Substitutions in a nanobody against a Campylobacterales nucleotidyltransferase

Target, a nucleotidyltransferase from Campylobacterales (possibly one domain of it): MNEKELILHKLILLKPEISKEYHITSIALFGSFARGEQTPNSDVDVLVDFSDTPDLLRFIELEEKIKAVLGRNVDLVPRRKLRAELFEQIENEKIAV

Starting nanobody, numbered sequentially rather than by an antibody scheme: QVQLVESGGGVVQPGRSLRLSCAASGSTDDLFGLGWYRQAPGKQRELVASIFDIGDTPNYADSVKGRFTISRDNSKNTMYLQMNSLKPEDTAVYYCYARQLRILSRRSIRSVDYWGQGTQVTVSS

Computed backbone of the complex, before any changes:
């Protein structure tokens, strides 16, 4: 199982718990891991959307939980903060979990 | 890059007020998490007040709820912490915190944390 497949597998297993606890409506892998261009030091970029937006402490808590499961640094990106000029690129490369 | 500079700390008697300011400079677009942390001697740094997104209701630690108010003046790129009814337990170094979605290149997006240098607040009778 390659790194991308392992990351996706871990996210798929985690998704039910975190979606329920944090009201997540979508979660996707994007960035270098989704493109297969990661290096040993690459962060895992995770796009998330919520039906009920968490406060900052809860958002940081979620990010740390994902980081702990993946064993890598995670950039958790709320979809609502995604700049319009990046939208097409990320939509084209993302892998829904 | 974003630089955060705190001011307004000092020594005050219990029951008094202080207003902390956090001036942000640099490329301040796309900040999506703002907050105040504090660290008392021998304790871990704790988040006491935060704003996750523009328009969100601020959130507070139970120990400061009703006494502290976080606010933001976008025209000045400045965040404030109004601290009323100060107690000796509020004695700490207070840190301004911001999180930014930073675009390094069209292929690289990164979430970056920024911290101020800290300002000392001492509540002593």
């Amino acid at each position: 199982m390659n790194e991308k497949e392992l990351i996706l597998h871990k996210l798929i297993l985690l998704k039910p718990e975190i979606s329920k606890e944090y009201h997540i409506t979508s979660i996707a892998l994007f960035g270098s891991f989704a493109r297969g261009e990661q290096t040993p030091n690459s962060d895992v970029d995770v796009l998330v959307d919520f039906s009920d937006t968490p406060d900052l402490l809860r958002f940081i808590e979620l990010e740390e939980k994902i980081k702990a499961v993946l064993g890598r640094n995670v950039d958790l990106v709320p979809r609502r903060k995604l700049r319009a000029e990046l939208f097409e690129q990320i939509e084209n490369e993302k892998i829904a979990v | 890059q974003v630089q955060l500079v705190e001011s307004g700390g000092g020594v005050v008697q219990p029951g008094r007020s202080l207003r902390l300011s956090c001036a942000a400079s640099g490329s301040t677009d796309d900040l999506f998490g703002l907050g105040w942390y504090r660290q008392a001697p021998g304790k871990q740094r704790e988040l006491v007040a935060s704003i996750f997104d523009i328009g969100d209701t601020p959130n507070y630690a139970d120990s400061v709820k009703g006494r502290f108010t976080i606010s933001r003046d976008n025209s000045k790129n400045t965040m404030y912490l109004q601290m009323n009814s100060l107690k000796p337990e509020d004695t700490a170094v207070y840190y301004c915190y911001a999180r930014q979605l930073r675009i390094l290149s069209r292929r690289s997006i990164r979430s970056v944390d920024y911290w101020g240098q800290g300002t000392q607040v001492t509540v002593s009778s």

All structures and binding changes here were predicted computationally, not measured.

In step 1, the I54P variant was predicted to lose affinity for the target. Neither isoleucine nor proline at this CDR2 position made a steady contact, so the contacts did not explain the loss. The starting sequence remained the working design.

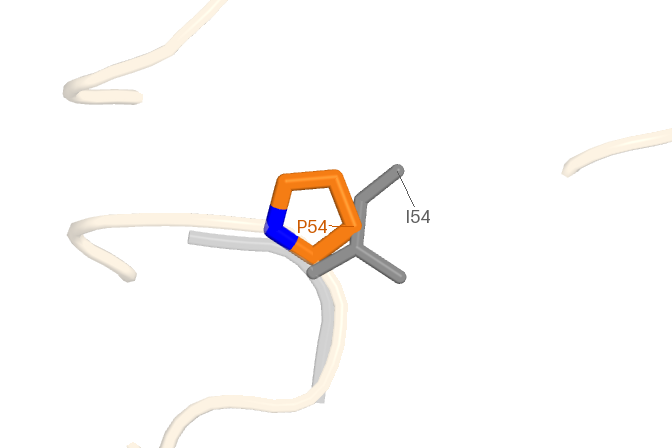
I54P, with no target residue near enough to draw; close-ups show old side chains in gray, new ones in orange and target residues in blue. In every panel, a dashed line is a polar contact in that particular model; the text follows the consensus of the predictions, so the two can differ.

In step 2, the predicted affinity of F52L+I109F came out far behind the working design. Binder F52 in CDR2 had packed against target T53, D55, L56 and F59, and I109 in CDR3 against target L86. The variant could not be placed confidently on the target. Losing the broad aromatic ring or crowding position 109 could each have been responsible. Both substitutions were dropped.

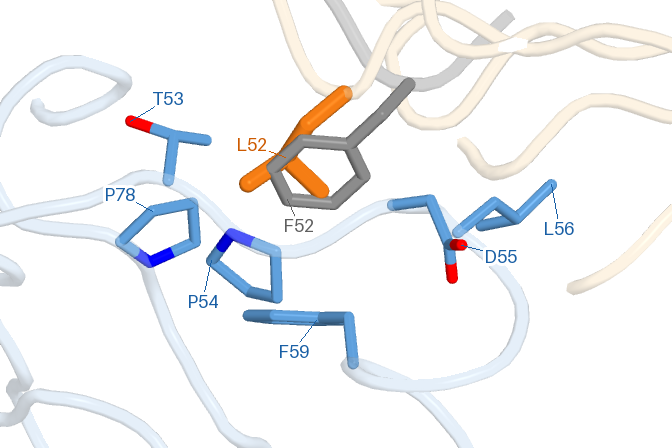
F52L beside target T53, P54, D55, L56, F59 and P78.

In step 3, the prediction was that S111T strengthened binding. The CDR3 serine had made a backbone hydrogen bond to D75, on a target strand. Threonine kept that bond, added another and packed against the same aspartate. It probably suited the site because it retained a hydroxyl while offering a methyl group for packing. S111T entered the working design.

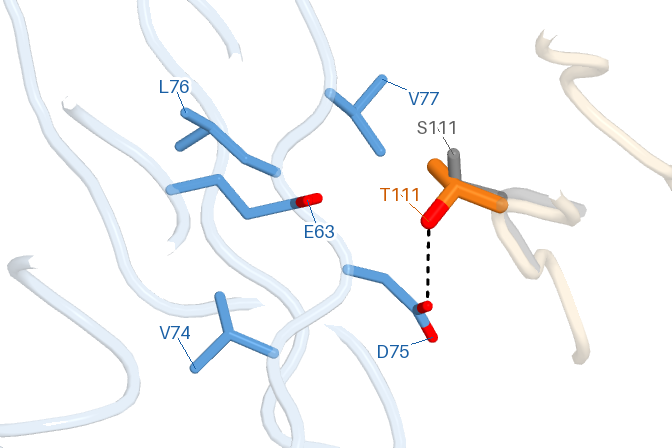
S111T with target E63, V74, D75, L76 and V77.

In step 4, the model suggested that I54P, now on top of S111T, hindered recognition of the target. Binder I54 had only grazed target T53 and R80, and proline held no steady contact. Target L56 lost its packing with binder F52 and gained contact with framework L47, a small rearrangement that may have been unfavorable. The substitution was not kept.

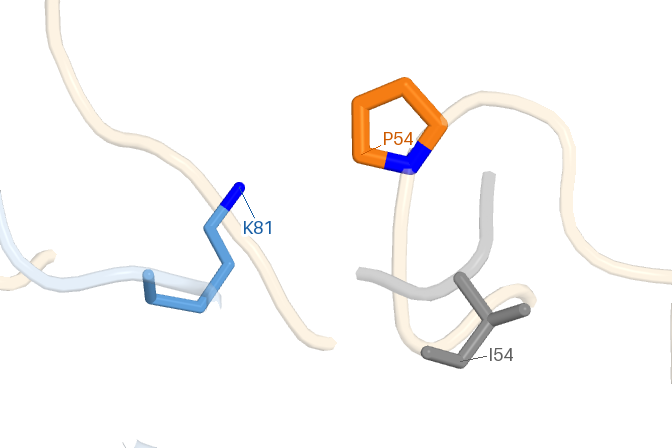
I54P near target K81, with the old binder laid onto the new pose.

In step 5, the T57V+R106G+S108V variant was expected to lose affinity. Binder positions 57 in CDR2 and 108 in CDR3 had no steady contacts before or after. Glycine at 106 lost the backbone hydrogen bond to target Q89. Neighboring binder R107 left target R35 for Q89, and I109 picked up target F30. This suggested a shifted CDR3, though no single substitution could be blamed. None was kept.

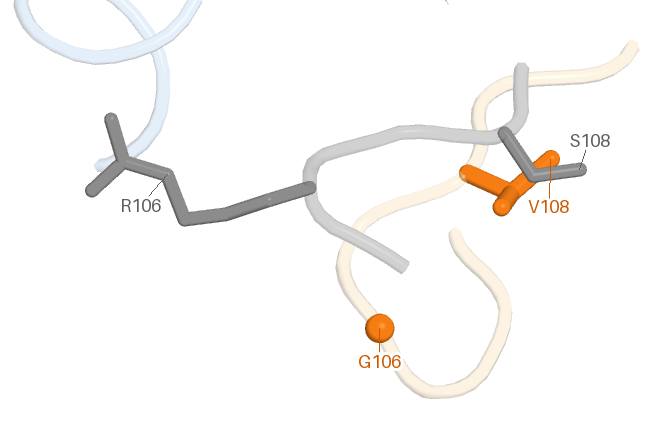
R106G and S108V, with the old binder laid onto the new pose and no target residue near enough to draw.

In step 6, the computed affinity of G33K+L34I+T111I fell far below that of the working design, and no reliable binding arrangement emerged. Binder G33 and L34 in CDR1 had lain at the fringe of target L56, where a long, charged lysine might have been hard to accommodate. Isoleucine at 111 also removed the hydroxyl available to target D75. These effects could not be separated, and all three substitutions were dropped.

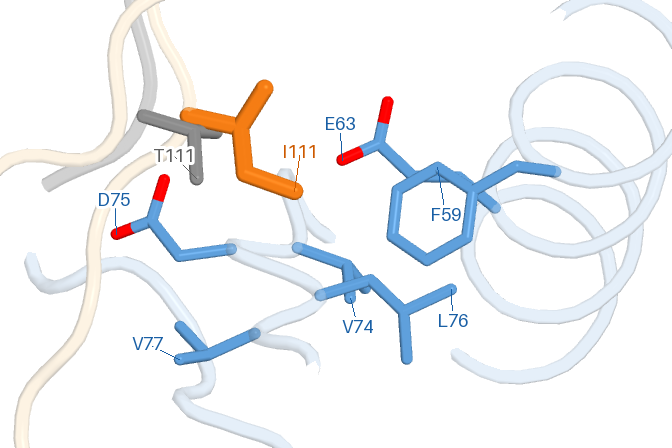
T111I near target F59, E63 and V74 to V77, with the variant laid onto the earlier design's pose.

In step 7, I54P+P58I was predicted to strengthen binding. Where binder I54 had brushed target T53 and R80, proline now packed on target P78 and K81, and binder T57 gained contact with target D55. Position 58 made no steady contact with either side chain. Since I54P alone had fared worse on this same background, removing the proline at 58 may have let CDR2 settle with the new one against the target. P58I was not tried alone. Both were carried forward.

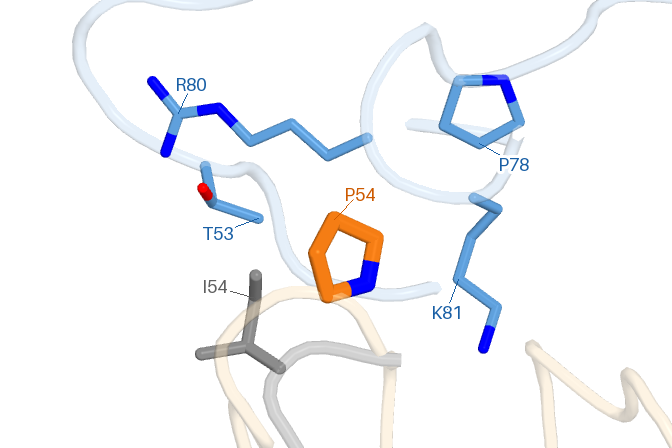
I54P with target T53, P78, R80 and K81.

In step 8, the model suggested that L31M+F32I+T57V improved recognition. In CDR1, methionine at 31 stayed in marginal contact with target K81, and isoleucine at 32 preserved the phenylalanine's packing on target F59, P78 and K81. In CDR2, valine at 57 added target T53 to the threonine's contacts with target P54 and D55. That packing may have helped, but T57V was not isolated and had been part of a losing set in step 5, when it lacked steady contacts. All three joined the working design.

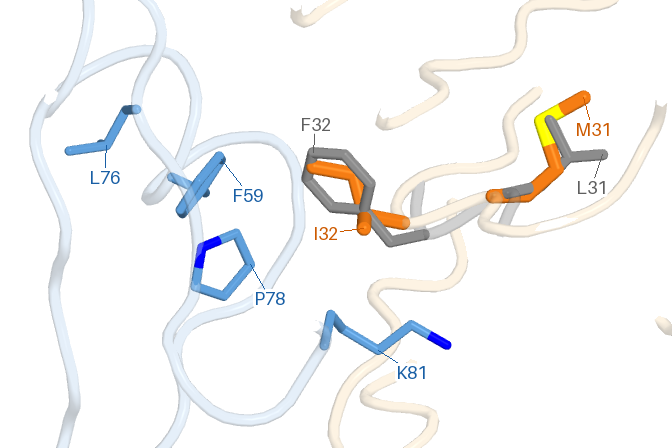
F32I and L31M with target F59, L76, P78 and K81.

In step 9, the V57P+R106K variant was predicted to lose a great deal of affinity. Proline at 57 held target T53 and D55 but lost target P54. Lysine at 106 packed on target L86 in place of the backbone hydrogen bond to Q89. Binder I32 also came away from target F59 and P78, and F52 from target T53. A new salt bridge between binder D56 and target R80 apparently could not offset the lost packing. Neither substitution was kept.

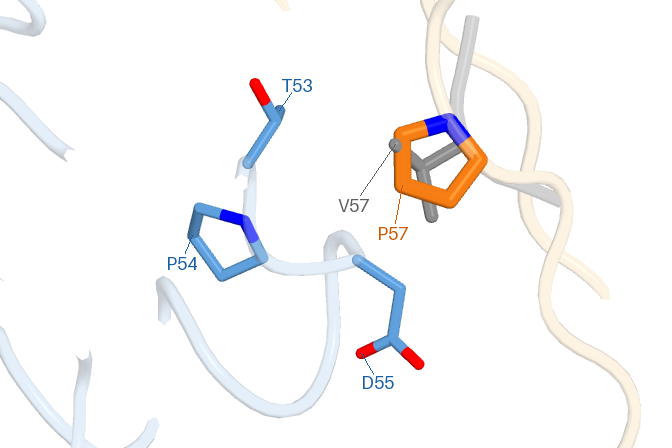
V57P beside target T53, P54 and D55.

In step 10, the modelled affinity of L34Y+S50V+Y97I came out behind the working design. Tyrosine at 34 remained peripheral to target L56, and valine at 50 in CDR2 added target D55 to its L56 contact. Isoleucine at 97 in CDR3 lost the tyrosine's packing on target L56 and I60, probably for lack of reach. Binder I32 lost target F59 and binder P54 lost target R80, while F52 and L101 gained target P78 and N59 gained a hydrogen bond to target D55. Poorer coverage of the hydrophobic helix was a plausible cause, and the set was dropped.

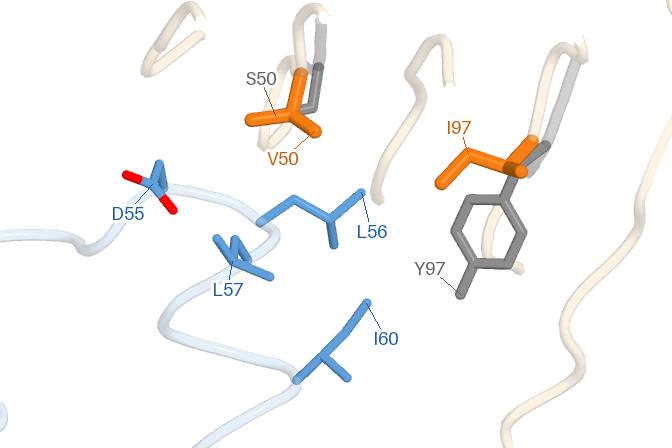
S50V and Y97I with target D55, L56, L57 and I60.

In step 11, the prediction was that N59S+R99K+R110G strengthened binding. Serine at 59 in CDR2 added a hydrogen bond to the asparagine's packing on target D55. Lysine at 99 in CDR3 kept the salt bridge to target E63 and also packed on target F59. Glycine at 110 gave up salt bridges to target D45 and D75.

Elsewhere, binder M31 gained a backbone hydrogen bond to target K81, and I109 gained target F30 and I90. The salt bridge from binder D29 to target R83 was lost, as was packing of I32 on target K81 and V57 on target P54. A more flexible CDR3 may have fitted better, but the credit belonged to the set, which was carried forward.

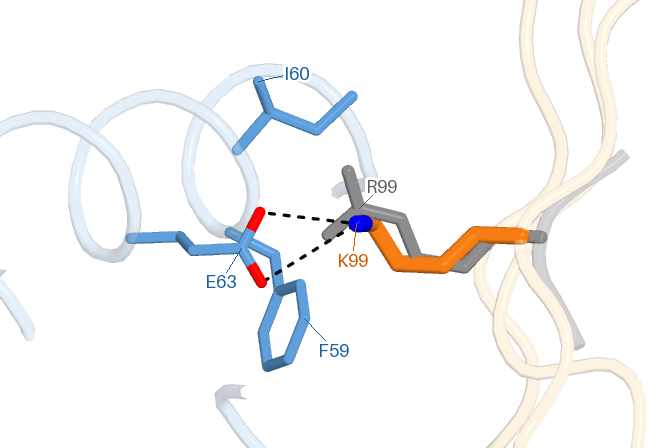
R99K with target F59, I60 and E63.

In step 12, the model suggested that D29Q+D30E+F52N impaired recognition. In CDR1, glutamine at 29 lost a faint contact with target R83, while glutamate at 30 preserved the salt bridge to it. Small, polar asparagine at 52 only grazed target T53, where phenylalanine had covered T53 through L56 and F59. Binder P54 lost target P78 and K81, and S59 lost its hydrogen bond to target D55. Removal of the ring was the likeliest cause, and nothing was kept.

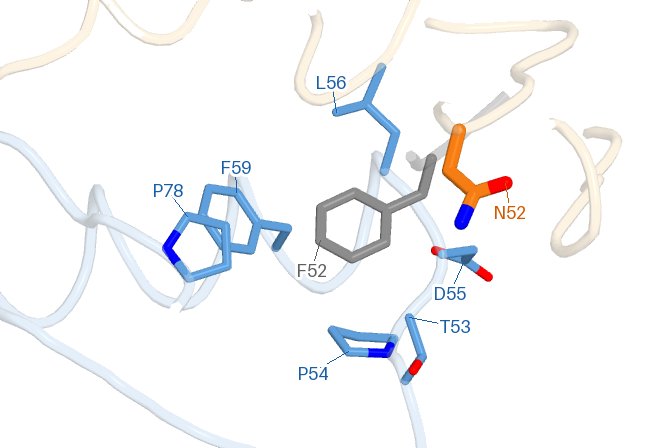
F52N beside target T53, P54, D55, L56, F59 and P78.

In step 13, the I32V+L101V variant was expected to bind more weakly. Valine at 32 still packed on target F59 and P78 and added K81, but valine at 101 in CDR3 scarcely reached target V77 and K81, on which leucine had packed. Binder R106 also lost its hydrogen bond to the backbone of target E85. Despite new packing by binder D30 and V57, the shorter side chain at 101 seemed to fill its site less well. The pair was dropped.

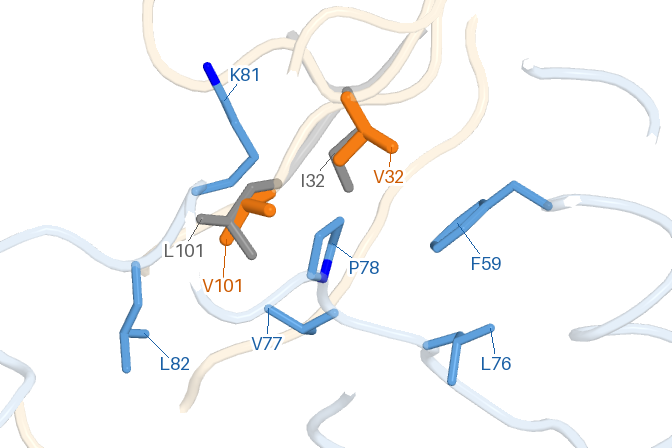
I32V and L101V with target F59, L76, V77, P78, K81 and L82.

In step 14, the predicted affinity of R106K came out about even with the working design. Arginine had packed on target E85 and hydrogen-bonded to its backbone, whereas lysine packed on L86 and Q89 of the same helix. The exchange seemed tolerated, which pointed to V57P as the likelier problem in step 9, although the background had since changed. R106 was retained.

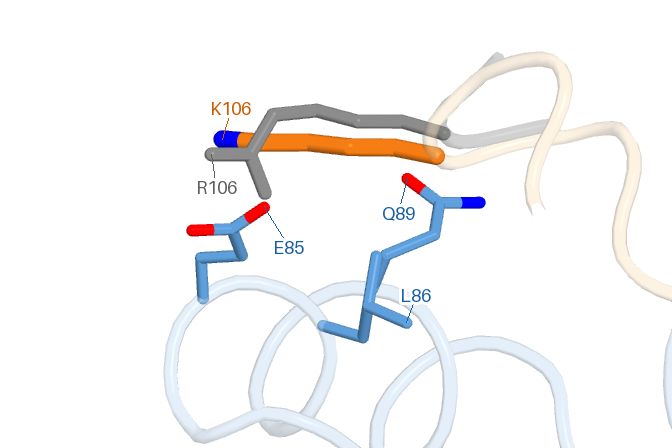
R106K with target E85, L86 and Q89.

In step 15, I32F+K99H+G110R was predicted to weaken binding. Phenylalanine at 32 kept target F59 and P78 and added K81. Arginine at 110 formed a salt bridge to target D43 and packed on D75. Histidine at 99, shorter than lysine and usually uncharged, lost both the salt bridge to target E63 and the packing on F59. Binder M31 and R106 lost hydrogen bonds and L101 lost target K81, while D29, V57 and T111 regained earlier contacts. The loss at 99 plausibly contributed, though it was not isolated. The set was dropped.

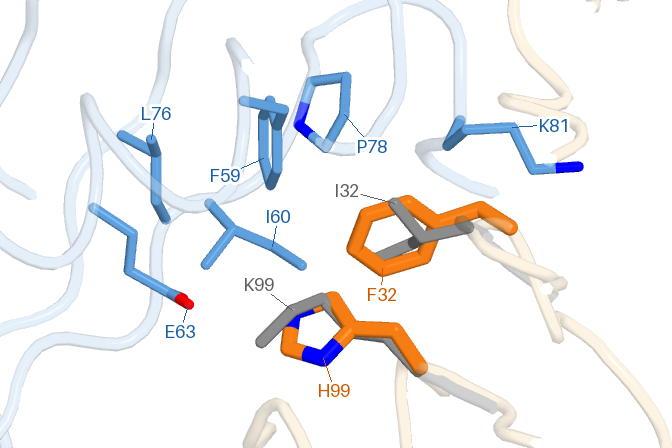
I32F and K99H with target F59, I60, E63, L76, P78 and K81.

In step 16, the model suggested that L101K+I103W hindered recognition. Lysine at 101 traded packing on target V77 and K81 for contact with L82 and hydrogen bonds to the backbone of R80 and K81. Tryptophan at 103 in CDR3 kept target L86 but exchanged R83 for Q89. Binder M31 and P54 lost their hold on target K81, K99 lost target F59, and binder R72 came near the like-charged K81. Although binder D30 and V57 gained packing, added charge and bulk probably fitted this already basic region poorly. Neither was kept.

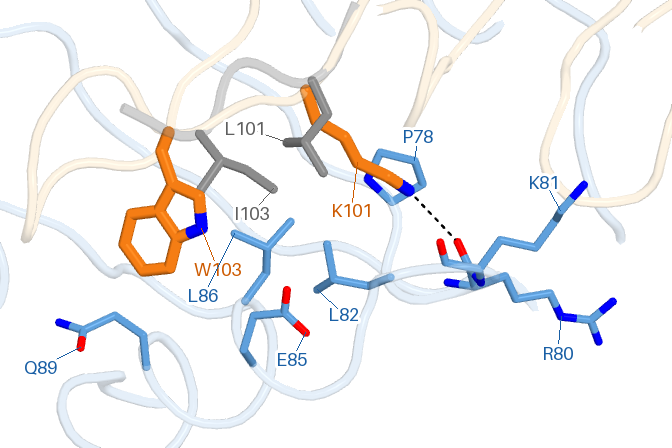
L101K and I103W with target P78, R80, K81, L82, E85, L86 and Q89.

In step 17, the F52R+D53Q+K99I variant was predicted to lose much of its affinity, and the model found no convincing placement for it. The substitutions removed the ring that covered target T53 through L56 and F59, the CDR2 acid paired with target K81, and the positive charge paired with target E63. Any of these could have mattered, and all three were dropped.

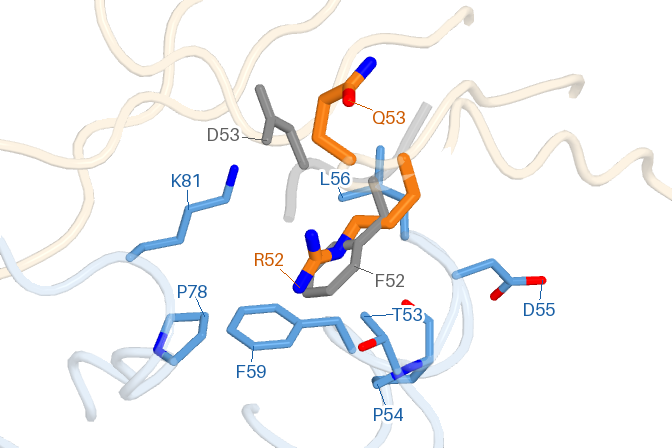
F52R and D53Q with target T53, P54, D55, L56, F59, P78 and K81.

The best design overall was the one from step 11, carrying L31M+F32I+I54P+T57V+P58I+N59S+R99K+R110G+S111T. Its interface was modelled with confidence, and its predicted binding was far better than that of the starting nanobody.

Final sequence: QVQLVESGGGVVQPGRSLRLSCAASGSTDDMIGLGWYRQAPGKQRELVASIFDPGDVISYADSVKGRFTISRDNSKNTMYLQMNSLKPEDTAVYYCYAKQLRILSRRSIGTVDYWGQGTQVTVSS

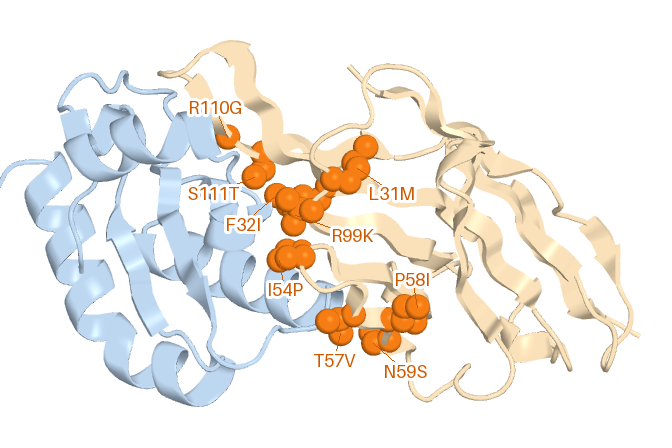
The whole final complex, with the target in pale blue, the binder in pale orange and side chains that differ from the start as orange spheres.

The predictions favored broad hydrophobic coverage of the target helix bearing L56, L57, F59 and I60. Binder F52 and Y97 supplied aromatic rings there, supported by L47 and S50, while I32 spanned target F59 and P78. Toward target V77, K81, L86 and I90, the favored designs had medium-sized aliphatic side chains at binder 101, 103 and 109. In CDR2, V57 packed on the target loop at T53 and D55, and proline at 54 was favored only together with P58I.

Around this packing, the predictions favored complementary polar groups: acids at binder 30 and 53 for target R83 and K81, a long basic side chain at 99 for target E63, serine at 59 for target D55, and threonine at 111 for target D75. Threonine at 111 was the only gain made by a lone substitution. Position 106 accepted arginine or lysine, and the salt bridges from 110 appeared dispensable.

The changes to avoid, mostly inferred from combined substitutions, were replacing F52, shortening Y97 or L101, putting lysine at 33 or 101, adding aromatic bulk at 103 or 109, placing proline at 57, and removing the charge at 99 or the hydroxyl at 111. The predictions generally favored preserving the central packing over gaining a new salt bridge at its expense.